# Editing a nanobody against a DUF5615 domain-containing protein

The target was a bacterial DUF5615 domain-containing protein.

Target sequence: MKIIIDECLPKRITQFFPDDEVWTVPQIGLSGSTDKILLEELDIRNVEVFITIDGNIEYQQQFKNRVFGTIVIRAVSNHFSDLSHSKNALVEAVKNVSSGNVIRVSL

Starting nanobody, numbered sequentially along the chain: QVQLQESGGGLVQAGGSLRLSCAASGNISSINLMGWYRQAPGKEREFVASITETGGTFYADSVKGRFTISRDNAKNTVYLQMNSLKPEDTAVYYCAVWFIDEETDMDTPPYWGQGTQVTVSS

All structures and binding outcomes described here were computed by a predictive model rather than measured.

## F to L at position 58

Changing F to L at position 58, in CDR2, was predicted to weaken binding. In the starting design, which served as the first parent, F58 rested against the target's I28. Leucine kept the hydrophobic character but gave up the broad, flat ring, which may have mattered here. The edited nanobody could not be placed reliably, so its contacts were unknown.

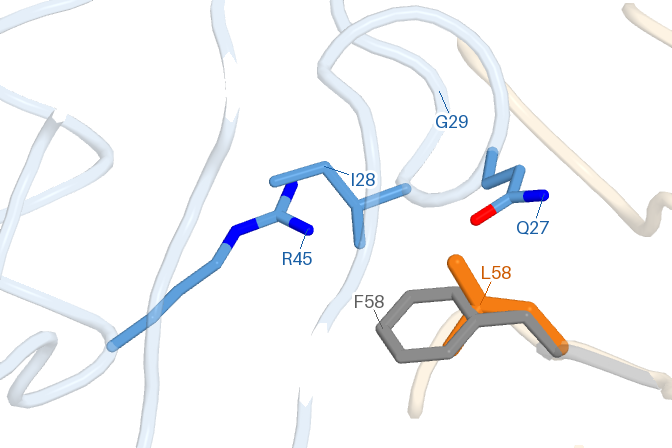
F to L at position 58, overlaid on the parent's pose, with the old side chain gray, the new one orange and target residues Q27, I28, G29 and R45 blue. Each close-up shows one of several predicted models, with close polar atoms joined by dashes; a bond that most other predictions lack is treated as absent in the text.

## W to Y at position 98

In CDR3, W to Y at position 98 weakened predicted binding. The parent's tryptophan lay against target residues P26 and S31. Proline rings often sit well on aromatic faces, and tyrosine's smaller ring may have covered this patch less well, although there was no dependable pose to confirm it.

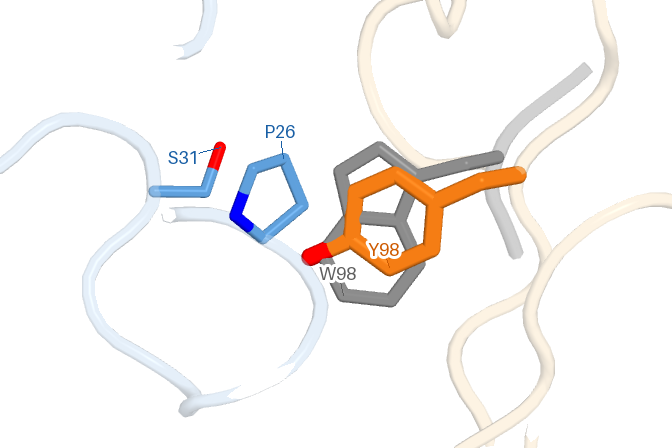
W to Y at position 98, beside target residues P26 and S31.

## T to E at position 104

The design with T to E at position 104, also in CDR3, was predicted to bind more weakly than the parent. T104 had only grazed the target's P10, and the placement of the glutamate version was uncertain. The edit added length and a negative charge, but so marginal a contact did not explain the loss.

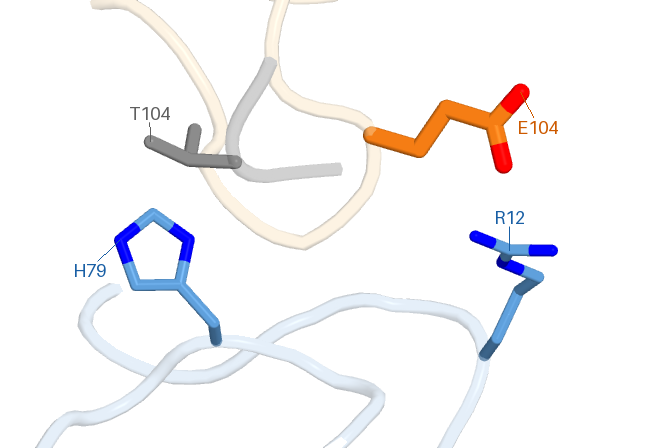
T to E at position 104, overlaid on the parent's pose near target residues R12 and H79.

## W to L at position 98

Predicted binding weakened with W to L at position 98. No trustworthy model showed whether leucine could still reach the target's P26 and S31. With both a smaller aromatic and an aliphatic side chain falling short, the likely requirement was the size and shape of the indole ring.

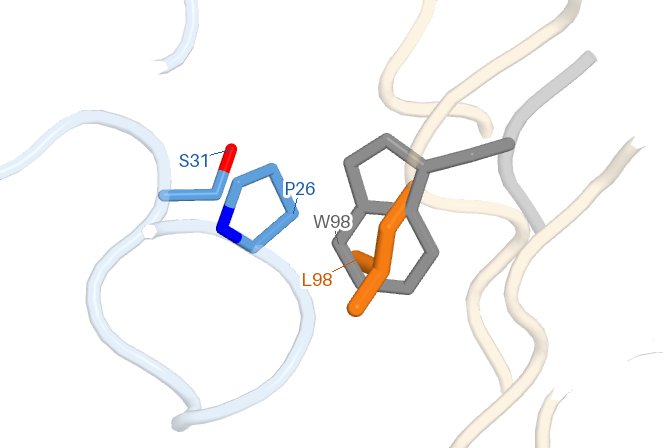
W to L at position 98, superimposed on the parent's pose with target residues P26 and S31.

## F to S at position 58

An edit of F to S at position 58 was predicted to weaken binding. Serine is small and polar, so it probably could not replace the ring's nonpolar contact with the target's I28. The resulting complex was too uncertain to inspect.

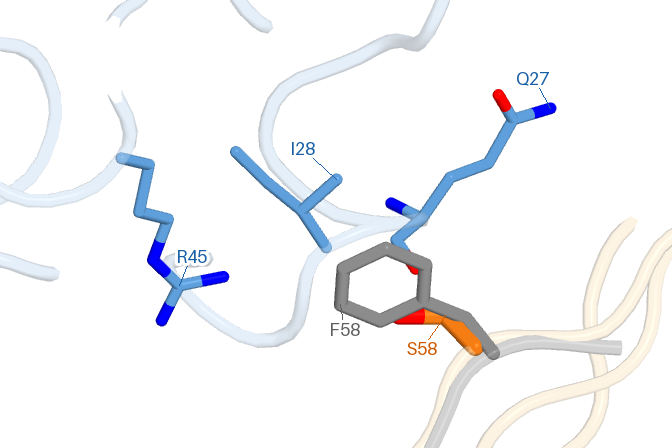
F to S at position 58, with target residues Q27, I28 and R45.

## I to Y at position 100

With I to Y at position 100, in CDR3, computed binding was weaker. I100 had leaned on the target's K11, a residue whose long hydrocarbon stem can suit an aliphatic neighbor. A bulky, rigid ring may have fitted poorly there, though the prediction did not settle on a binding arrangement.

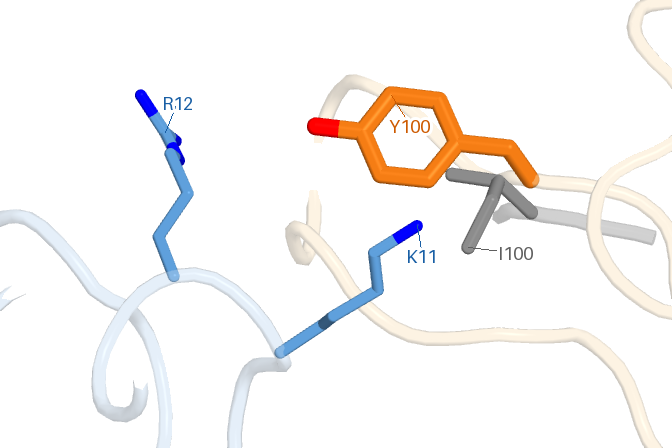
I to Y at position 100, near target residues K11 and R12.

## T to S at position 104

Going from T to S at position 104 was predicted to weaken binding. Serine retained the hydroxyl and dropped a methyl group, yet the design could not be positioned with confidence. The faint parental contact with target P10 again explained little. Since glutamate and serine both lack threonine's beta branch, an effect on loop shape was one possibility.

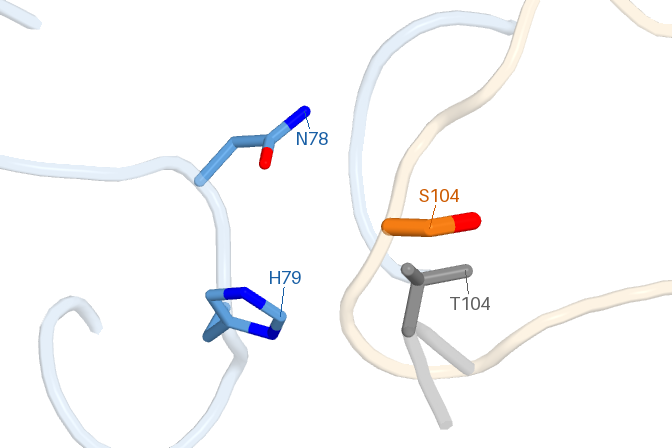
T to S at position 104, laid over the parent's pose beside target residues N78 and H79.

## F to Y at position 58

Changing F to Y at position 58 was predicted to strengthen binding. Tyrosine preserved the contact with the target's I28, added packing against its W23 and formed a hydrogen bond to its R45. The site appeared to suit a ring with a polar tip: the ring could cover the hydrophobic residues while the hydroxyl reached the arginine. This design became the parent.

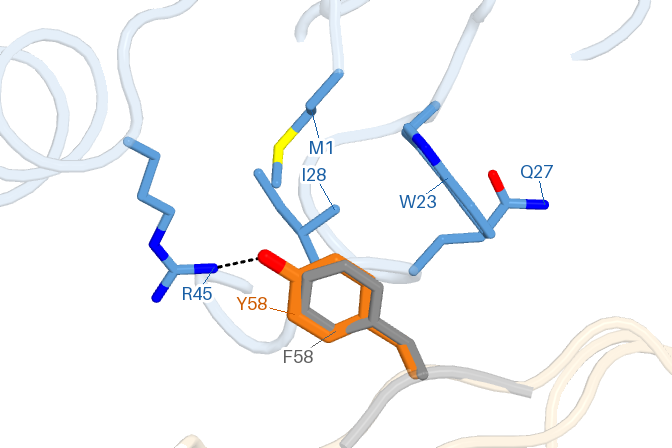
F to Y at position 58, among target residues W23, Q27, I28 and R45.

## Y to Q at position 58

Relative to the new parent, Y to Q at position 58 weakened predicted binding. Glutamine still lay against target residues W23 and I28, but the hydrogen bond to R45 was gone. Although an amide can accept such a bond, this one probably lacked tyrosine's reach and rigidity. Y58 stayed.

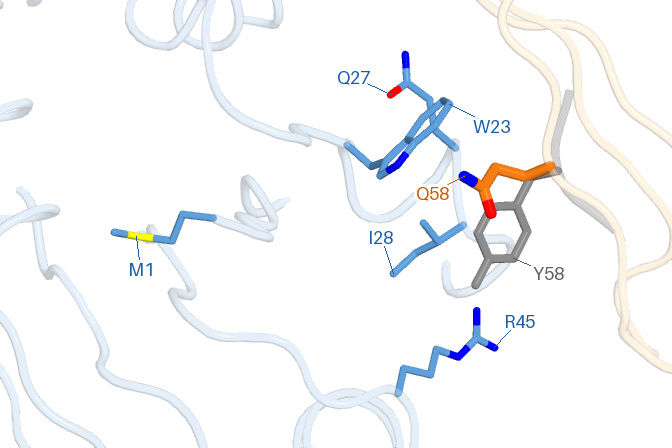
Y to Q at position 58, with target residues W23, Q27, I28 and R45.

## L to A at position 33 and T to Q at position 52

Together, L to A at position 33 in CDR1 and T to Q at position 52 in CDR2 were predicted to weaken binding greatly. In the parent, L33 contacted the target's P26 and Q27, and T52 also met Q27. Alanine may have left a gap, or glutamine may have crowded the site. No reliable pose emerged, and neither edit was tested alone.

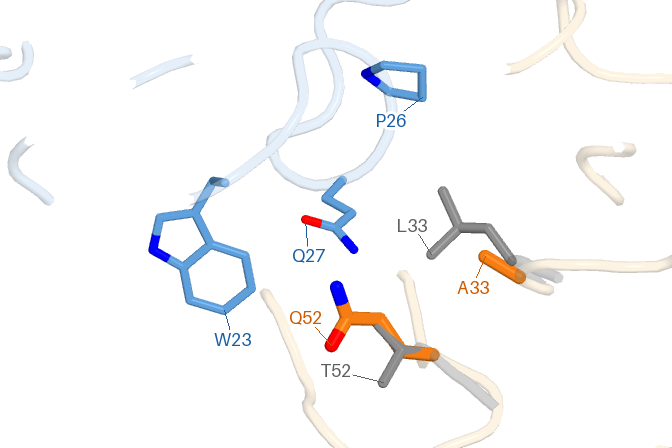
L to A at position 33 and T to Q at position 52, overlaid on the parent's pose with target residues W23, P26 and Q27.

## T to Y at position 52 and I to E at position 100

Pairing T to Y at position 52 with I to E at position 100 gave weaker predicted binding. The first put a large ring where threonine had met the target's Q27, and the second put a charge where isoleucine had met its K11. Glutamate can pair with lysine, but the complex was too poorly defined to show a salt bridge. Either edit, or both, could have caused the loss.

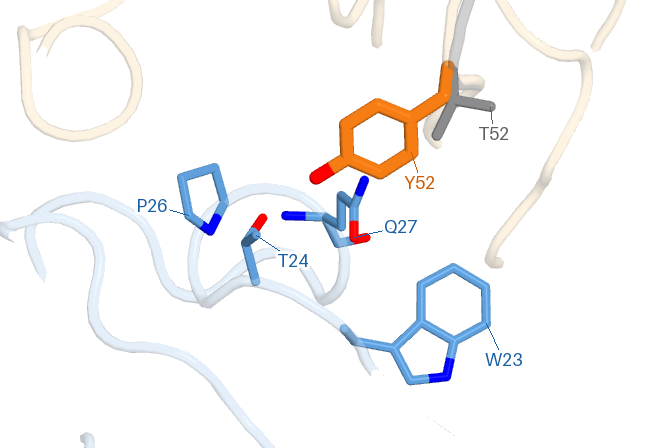
T to Y at position 52, superimposed on the parent's pose near target residues W23, T24, P26 and Q27.

## Y to I at position 58

Predicted binding weakened sharply with Y to I at position 58. Isoleucine had no hydroxyl for the target's R45, and its short, branched shape was presumably a poor substitute for a ring against W23 and I28. Its actual contacts remained unresolved. As with leucine, hydrophobicity alone seemed insufficient.

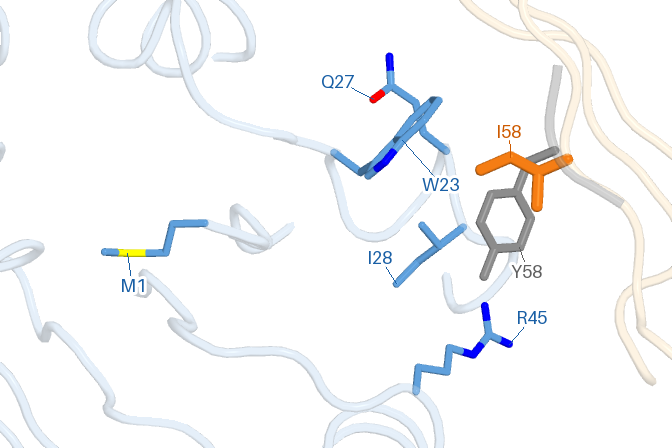
Y to I at position 58, beside target residues W23, Q27, I28 and R45.

## D to Y at position 107

In CDR3, D to Y at position 107 was predicted to strengthen binding greatly. Aspartate had only brushed the target's T24 and P26. Tyrosine packed against both, reached target K11 and made a hydrogen bond to T24. The gain plausibly came from filling underused space with a ring that offered both nonpolar surface and a polar partner, and removing a charge beside the proline may also have helped. This design became the parent, carrying Y58 and Y107.

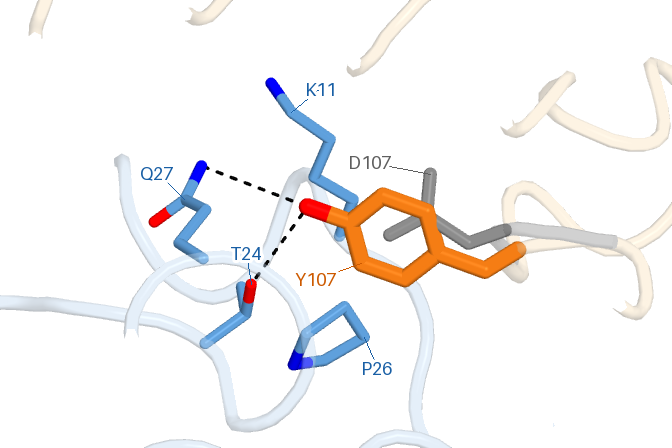
D to Y at position 107, with target residues K11, T24, P26 and Q27.

## G to S at position 56 and M to I at position 106

The combination of G to S at position 56 in CDR2 and M to I at position 106 in CDR3 strengthened predicted binding. Position 56 had no persistent contact with the target before or after. I106 occupied the same target patch as methionine, made of C8, L9, P10 and N78, while the nanobody's Y58 picked up a contact with target Q27.

Both new residues are less flexible than those they replaced, so steadier loops were a possible reason, but neither edit could be credited separately. Both were carried into the parent.

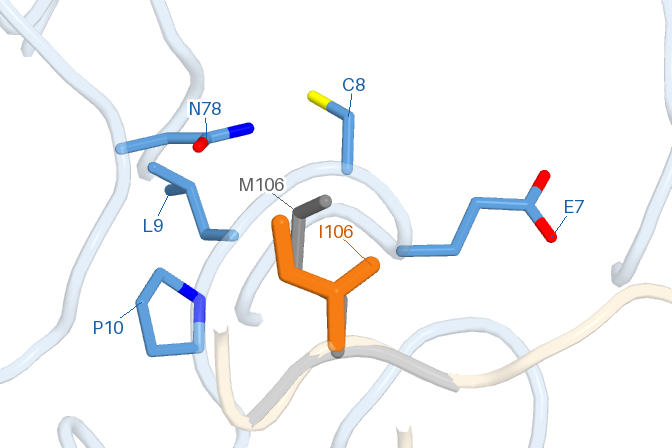
M to I at position 106, beside target residues E7, C8, L9, P10 and N78.

## L to F at position 33 and E to D at position 103

A design with L to F at position 33 and E to D at position 103, in CDR3, was predicted to bind more weakly. F33 kept leucine's contacts with target P26 and Q27, and D103, like the glutamate, only skimmed target H79.

The differences lay elsewhere. The nanobody's S56 and D105 gained packing against target W23 and K11, respectively, while its Y58 lost target Q27, W98 lost S31 and I106 lost L9. That pattern suggested a shift in how the nanobody sat, caused perhaps by the bulkier ring or the shorter acid. The parent was retained.

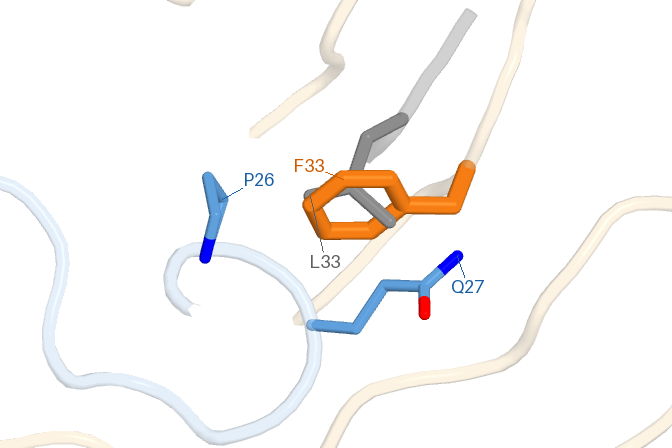
L to F at position 33, with target residues P26 and Q27.

## T to L at position 108

Changing T to L at position 108, in CDR3, left predicted binding essentially unchanged. Neither side chain engaged the target consistently, so the added hydrophobic surface apparently had nothing to cover. The edit was not kept.

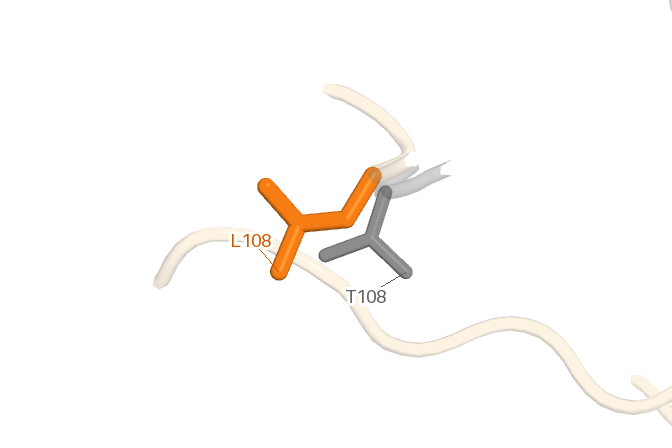
T to L at position 108, with no target residue near enough to show.

## T to L at position 104 and Y to F at position 107

Combining T to L at position 104 with Y to F at position 107 was predicted to weaken binding severely. In this parent, T104 sat against the target's H79, while Y107 contacted its K11, T24 and P26. Phenylalanine lacked the hydroxyl that likely supplied the hydrogen bond to T24, but other replacements of T104 had already been unfavorable on their own. The loss could not be assigned to either edit, and there was no credible pose to examine.

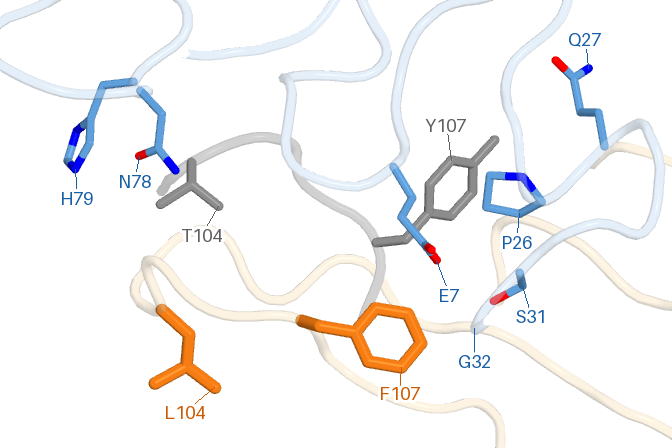
T to L at position 104 and Y to F at position 107, overlaid on the parent's pose with target residues including P26, Q27, N78 and H79.

## The final design and what this target wants

The best design carried G to S at position 56, F to Y at position 58, M to I at position 106 and D to Y at position 107. It was predicted to bind far more strongly than the starting nanobody, and its interface was modelled with confidence.

Final sequence: QVQLQESGGGLVQAGGSLRLSCAASGNISSINLMGWYRQAPGKEREFVASITETGSTYYADSVKGRFTISRDNAKNTVYLQMNSLKPEDTAVYYCAVWFIDEETDIYTPPYWGQGTQVTVSS

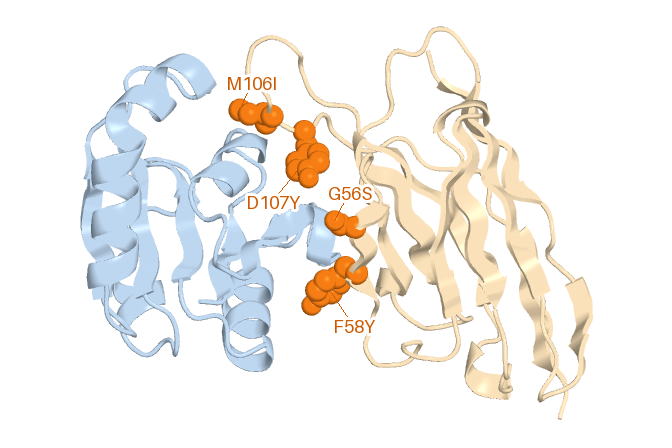
The final complex, with the target pale blue, the nanobody pale orange and the side chains that differ from the start as orange spheres.

The predictions favored tyrosines that could both pack and form a hydrogen bond: Y58 at the target's W23, I28 and R45, and Y107 at its K11, T24 and P26. They also favored keeping the large ring of W98 near target S31, aliphatic I100 against K11 and threonine at position 104 beside H79. Hydrophobic I106 covered the target's C8 to P10 stretch, though it was only assessed together with S56. Around target P26 and Q27, the modestly sized L33 and T52 were best left alone, judging from paired edits.

Several unedited residues supported the modelled interface. D105 made backbone hydrogen bonds with the target's K11 and R12 and a salt bridge to R12, E53 paired with target K11, S50 bonded to the backbone of target Q27, and framework F47 covered target I28 and G29.

The predictions argued against nonaromatic residues at position 58, smaller ones at 98, a bulky ring at 100 and replacing T104. Extra hydrophobicity at position 108, which had no steady partner on the target, brought no predicted benefit.